# Shaping a minibinder against a MORN repeat protein

The starting design is a helical minibinder of 70 residues that rests its first two helices against the strands and loops of a MORN repeat protein.

Target: MRVNRDETEMTPGLVVVHNGQPFTGELVDVAADGTVTGLTTYRDGIEDGPQWERYPDGRPQLEGQCDYGSAVGEWREWHPNGQLSEHTVFDRWGDVRRRQRWDADGTLTDDETSDGAHGGEW

Starting binder: NNVESEVIYRIVKTLERLLFRSKKSDKEEVIKILKMVKEEYGDDEEVIEFLKKVFYSNGAEDLFKEYLEN

A model of the two together, with the target as the first chain:
């Protein structure tokens, strides 16, 4: 089921509700001209599955996925010119394992790694 | 209880992710979430102290002070 974000509400626990029910399906963001600029997948009102955002010209802005409320795996963001601006790797608990950033010219500006909360430091 | 801990964990991880992104609409979403969190969890010192650490380590000290500190 695909629903516009403007048709939904959010609880303090960050549960998305549509027509009085926790939402399951694809929640879309729509620009004034009718273009779909974003999509977030939900299960029982909680982010679960792919999500993405696009610039107005249709180029990718963000792509990633959640596992029932936690960002997991690889997430990517891009500058408006198409250059990758960020690559983040999350573990299964939603902790960052690596984060890289580039400026609009493609120069790497940050590259950090972490073992996460469940890794080798404690 | 495990359910409340999972909700708090989800709130923290969502805010942390949004604070990292530089999109203006993400800042508006963060503020919306902060207002709800303040209303629901503002009296829970452990939650507020944990959120303080998250915001300070992400360079968002001003947002924490404005919306979560009393």
């Amino acid at each position: 089921m695909r629903v516009n974000r403007d048709e939904t509400e959010m609880t303090p626990g960050l549960v998305v509700v549509h027509n009085g029910q926790p939402f399951t399906g694809e929640l879309v963001d729509v620009a004034a001209d009718g273009t779909v600029t974003g999509l977030t997948t939900y299960r029982d009102g909680i982010e679960d599955g792919p999500q993405w955002e696009r610039y107005p010209d249709g180029r990718p802005q963000l792509e990633g996925q959640c596992d029932y409320g936690s960002a997991v795996g690889e997430w990517r963001e891009w500058h408006p010119n198409g250059q990758l601006s960020e690559h983040t790797v999350f573990d299964r608990w939603g902790d960052v394992r690596r984060r890289q950033r580039w400026d609009a010219d493609g120069t790497l500006t940050d590259d950090e790694t972490s073992d996460g909360a469940h890794g080798g430091e404690w | 209880n495990n359910v409340e801990s999972e909700v708090i964990y989800r709130i923290v991880k969502t805010l942390e992710r949004l604070l990292f992104r530089s999109k203006k609409s993400d800042k508006e979403e963060v503020i919306k979430i902060l207002k709800m969190v303040k209303e629901e969890y503002g009296d829970d010192e452990e939650v507020i102290e944990f959120l303080k650490k998250v915001f300070y380590s992400n360079g968002a000290e001003d947002l924490f002070k404005e919306y979560l500190e009393n």

On the binder's first helix, Lys13 and Arg17 form salt bridges with target Asp95 and Glu47, while Ile11 and Thr14 meet target Leu14. The second helix also touches Leu14 and covers the target's Met10 to Pro12. All structures and binding effects described here are computed predictions, not measurements.

Each step edits the baseline, meaning the best design so far.

## 1. What does F20M+L68I do?

The modelled interaction gets stronger, and both edits enter the baseline. Binder Phe20 touches only target Arg99, whereas Met20 also reaches Phe90 and Val96 and adds a backbone hydrogen bond to Arg99. Binder position 68 makes no lasting contact, so flexible methionine is the likelier contributor, though it is not tested alone.

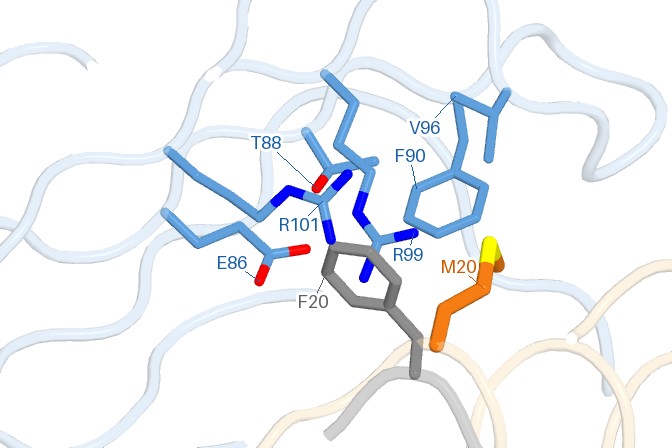
F20M beside target Phe90, Val96 and Arg99, with the old side chain gray, the new one orange and target residues blue. Dashes in these pictures mark polar contacts in a single prediction; the description keeps to bonds found in a majority of the models.

## 2. How does E6I+M20L+M36L+S57K fare?

Predicted affinity is about the same, so the baseline stays. Binder Leu20 keeps target Phe90 and Arg99 but loses Val96, and binder Leu36 still covers target Met10 and Pro12. Leucine seems a reasonable hydrophobic substitute at both sites.

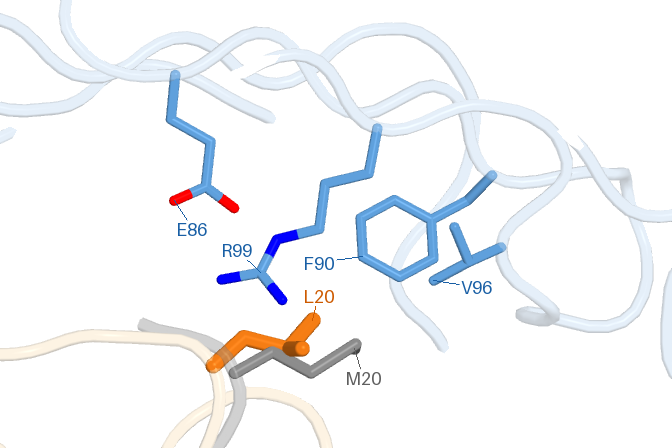
M20L near target Phe90, Val96 and Arg99.

## 3. What happens with M20S+E40F?

The pair is predicted to impair binding and is dropped. Binder Ser20 makes a backbone hydrogen bond to target Arg101 but gives up methionine's packing, while binder Phe40 touches target Pro12 as glutamate does. Serine is probably too small and polar for its patch.

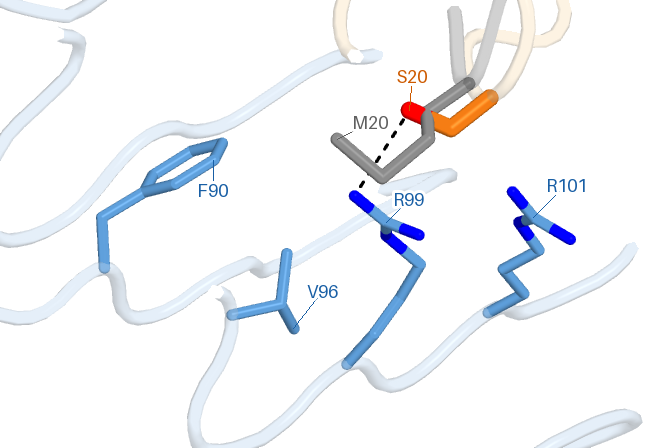
M20S with target Phe90, Val96, Arg99 and Arg101.

## 4. What comes of Y9H+F64Y?

Predicted affinity rises, and both edits are kept. Binder Tyr9 hydrogen-bonds to the backbone of target Trp93, whereas His9 only grazes Ser70, Trp93 and Trp122. Binder position 64 stays off the interface, so the contacts do not explain the gain.

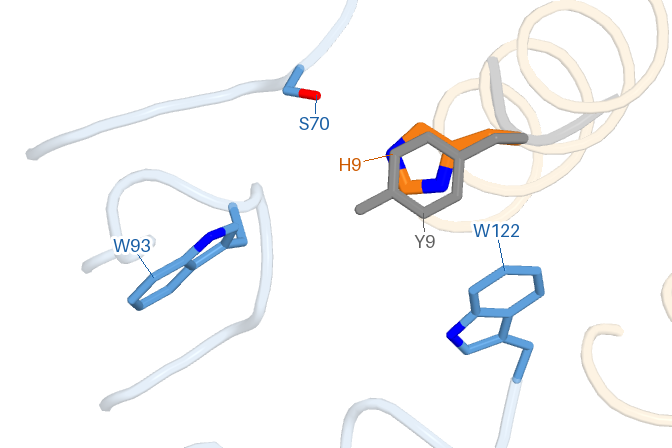
Y9H near target Ser70, Trp93 and Trp122.

## 5. How does M36K+F50K+S57K compare?

It is a poorer predicted binder and is set aside. Binder Lys36 trades packing against target Met10 for a hydrogen bond to its backbone. The binder also loses Phe50's contact with target Trp122 and Tyr41's with target Pro12. Reduced packing may matter, but no single edit can be blamed.

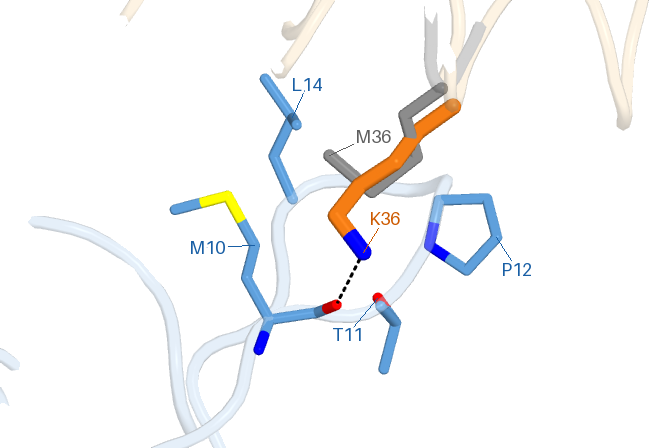
M36K beside target Met10 and Pro12.

## 6. What about N2Y+M20L+F50K+S57K?

Predicted binding holds level, leaving the baseline in place. Binder Leu20 touches target Phe90 instead of Val96 and retains Arg99, while binder Lys50 just brushes target Trp122. F50K and S57K appear tolerable in this combination.

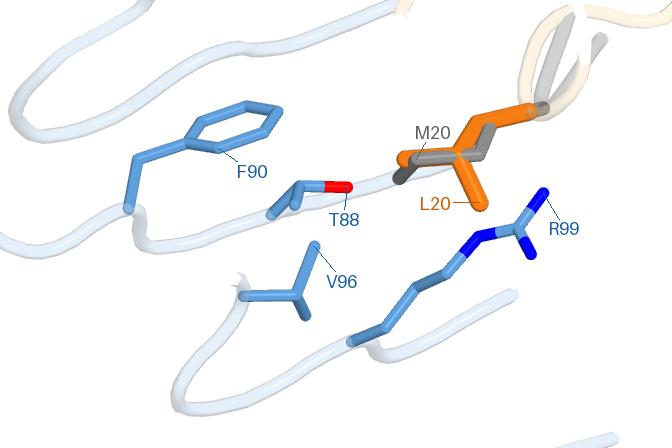
M20L among target Thr88, Phe90, Val96 and Arg99.

## 7. What does M20L+F50K do by itself?

Predicted affinity is again essentially unchanged, and neither edit is kept. Binder Leu20 makes the same exchange, and Lys50 loses touch with target Trp122, suggesting that this contact is dispensable. Omitting N2Y and S57K, both off the interface, makes little difference.

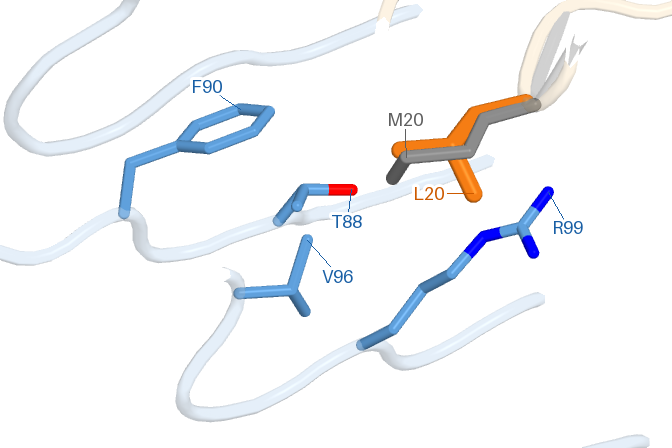
M20L facing target Phe90, Val96 and Arg99.

## 8. Where does K23F+F50W+V54A+S57A lead?

Predicted affinity falls sharply, so the baseline stands. Phenylalanine cannot replace binder Lys23's salt bridge to target Glu53, and binder positions 50 and 41 lose target Trp122 and Pro12. The missing charge pair is a plausible cause, though three edits in the third helix could also disturb the fold.

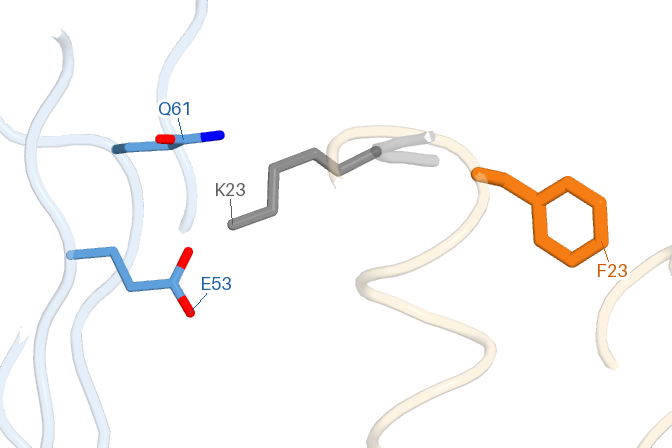
K23F near target Glu53 and Gln61.

## 9. What follows from K13G+R21I+S57T?

The modelled interaction gets much weaker, and the edits are discarded. Binder Gly13 loses lysine's salt bridge to target Asp95, along with its packing and hydrogen bond at Gly94. Glycine may also loosen the helix. Binder Ile21 meets target Trp75 and Phe90 in place of Leu62.

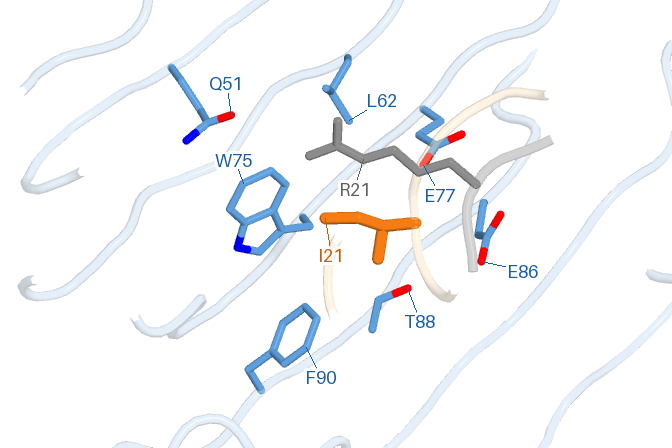
R21I with target Leu62, Trp75 and Phe90.

## 10. How does I11P+R21K+F50L+K53R turn out?

This is a far poorer predicted binder and is not kept. It cannot be placed reliably on the target, so its contacts are unknown. Binder Ile11 normally rests on target Leu14, and a proline there, lacking a backbone hydrogen-bond donor, may disrupt the first helix.

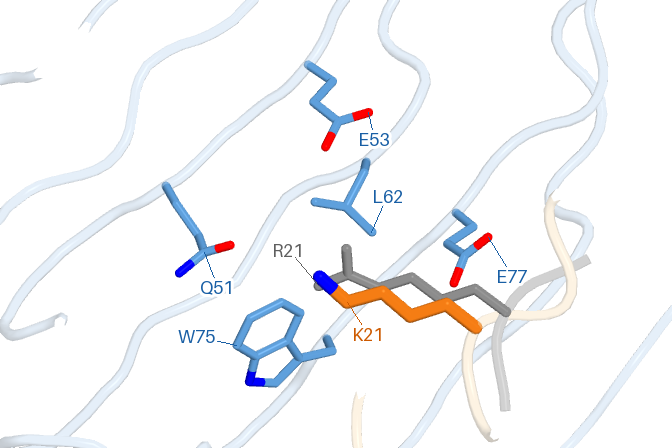
R21K, overlaid on the baseline's pose, near target Glu53, Leu62 and Trp75.

## 11. What is the effect of N1S+M36K+F55L+N58H?

Predicted affinity is higher, and all four edits join the baseline. Of these binder residues, only Lys36 steadily touches the target, packing against Met10 and hydrogen-bonding to its backbone. M36K also appears in the weaker design of step 5, so its effect may depend on context, or the other edits may supply the gain.

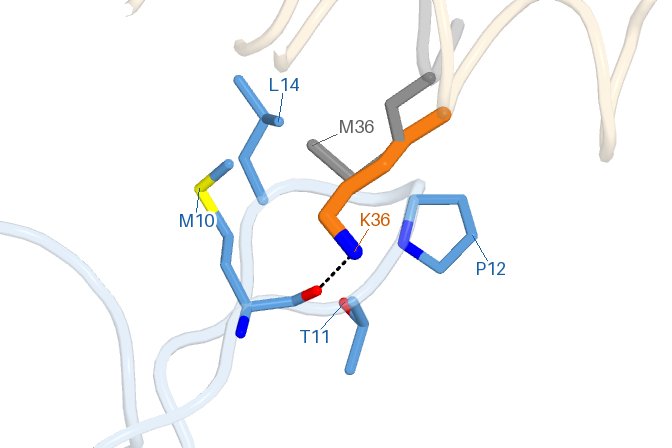
M36K alongside target Met10, Thr11 and Pro12.

## 12. What does L19V+E40A bring?

The modelled interaction is about as strong as before, and the baseline is retained. Binder Ala40 still touches target Pro12, while position 19 has no regular target partner. The binder apparently does not need a charge at position 40.

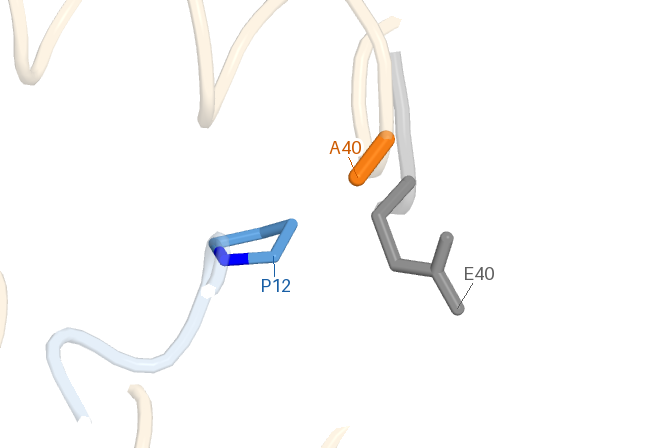
E40A next to target Pro12.

## 13. How does T14V+K36Y+E40V perform?

The set is predicted to impair binding severely and is dropped. No reliable arrangement of the complex emerges. The replaced binder residues touch target Leu14, Met10 and Pro12 respectively, so changing all three may spoil the fit along that stretch.

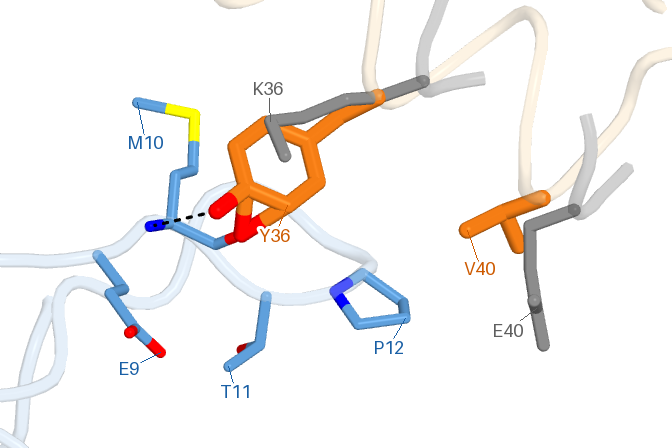
K36Y+E40V near target Met10, Thr11 and Pro12.

## 14. What results from E6S+R21W+K36N+F50V?

Predicted affinity is lower, and the baseline stays. Binder Trp21 spreads across target Leu62, Trp75, Glu77 and Glu86 but forfeits arginine's salt bridge to Glu53. Binder Asn36 lacks the hydrogen bond to target Met10, and packing on target Trp122 fades. A large ring may suit the acidic surroundings less well than arginine does.

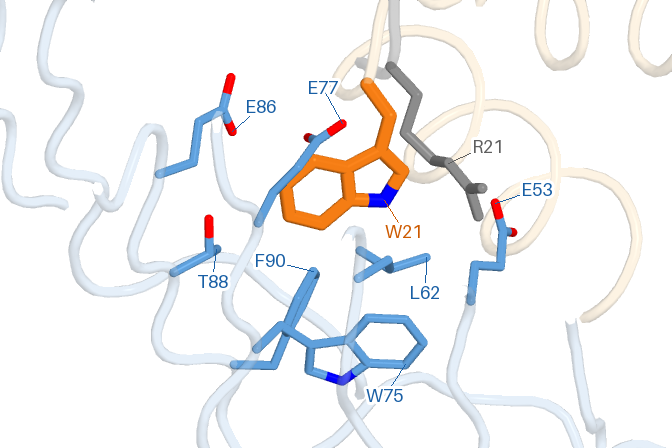
R21W among target Glu53, Leu62, Trp75, Glu77 and Glu86.

## 15. What happens with R10K+V12F?

Predicted affinity falls steeply, with no dependable placement on the target, and both edits are rejected. In the baseline, binder Arg10 hydrogen-bonds to target Gly13's backbone and lies against Ile46, while binder Val12 touches target Trp122. Lysine may miss arginine's geometry, or phenylalanine may be too bulky.

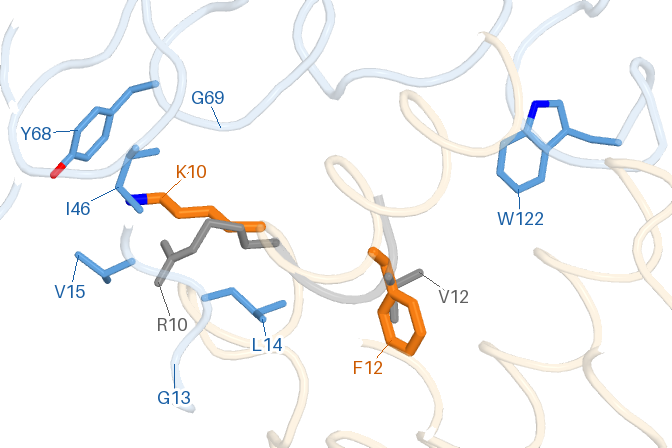
R10K+V12F with target Gly13, Ile46 and Trp122.

## 16. How does E29M+V30A+F50K+L51I fare?

It is a much poorer predicted binder and goes no further. None of the edited positions does more than graze the target. Elsewhere, binder Arg21, Tyr41 and Val54 lose their contacts with target Glu53, Pro12 and Trp122, perhaps because packing inside the binder shifts.

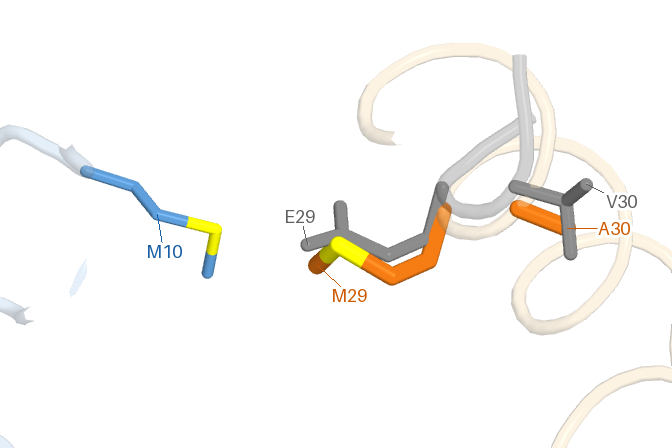
E29M+V30A shown with target Met10.

## 17. What does S5P+E29M+E49S do?

These edits are predicted to improve binding and enter the baseline. Binder Met29 only skims target Met10, and binder Pro5 and Ser49 make no lasting contact, so the interface offers no clear explanation. The result does suggest that E29M alone does not account for the fall in step 16.

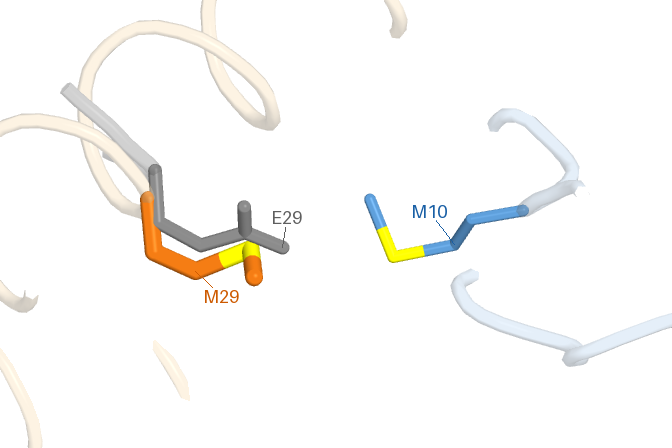
E29M shown with target Met10.

## 18. What comes of R17M+M20N?

The modelled interaction gets weaker, so neither edit is kept. Binder Met17 retains target Ala71 but loses Trp75 and the Glu47 salt bridge, although binder Arg10 now pairs with that glutamate. Binder Asn20 hydrogen-bonds to target Arg99 but leaves Val96. Either edit could contribute.

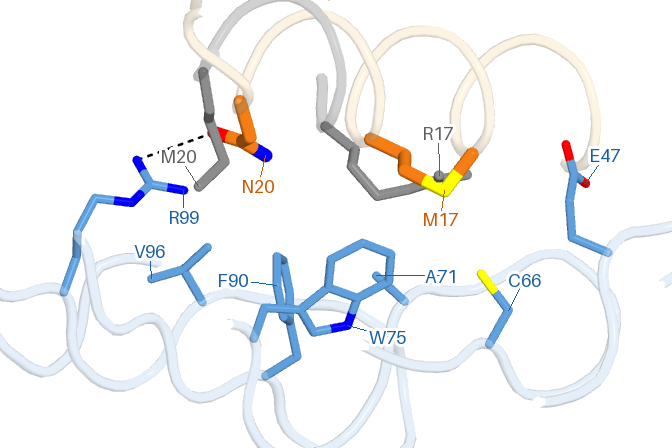
R17M+M20N near target Glu47, Ala71, Trp75, Val96 and Arg99.

## What this target wants from a binder

The best design comes from step 17 and is a far better predicted binder than the start, with a confidently modelled interface. It carries N1S+S5P+Y9H+F20M+E29M+M36K+E49S+F55L+N58H+F64Y+L68I.

Final binder: SNVEPEVIHRIVKTLERLLMRSKKSDKEMVIKILKKVKEEYGDDEEVISFLKKVLYSHGAEDLYKEYIEN

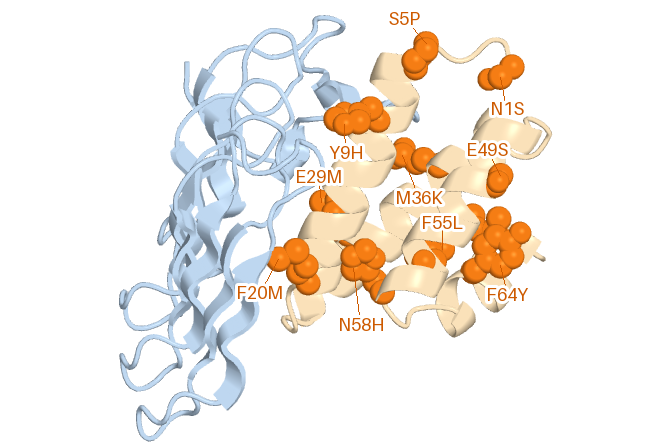
The final complex, with the target pale blue, the binder pale orange and side chains that differ from the start as orange spheres.

The predictions favor positive side chains facing the target's acidic ones: binder Lys13 at Asp95, Arg17 at Glu47 and Lys23 at Glu53. They also favor keeping binder Arg21, which lies on target Leu62 and sometimes reaches Glu53, and binder Arg10, which hydrogen-bonds to the target backbone.

For packing, they favor binder Ile11, Thr14 and Ile33 around target Leu14, and methionine or leucine at binder position 20, by target Phe90, Val96 and Arg99. Over target Met10 and Pro12, binder position 36 accepts methionine, leucine or, in some combinations, lysine, while position 40 tolerates alanine.

The predictions disfavor designs that remove the salt bridges, put a small polar residue at binder position 20, or place glycine or proline in the middle of the first helix. Edits away from the interface accompany both large losses and plain gains, so they need care too. Since every step combines edits, these preferences for individual positions remain inferences.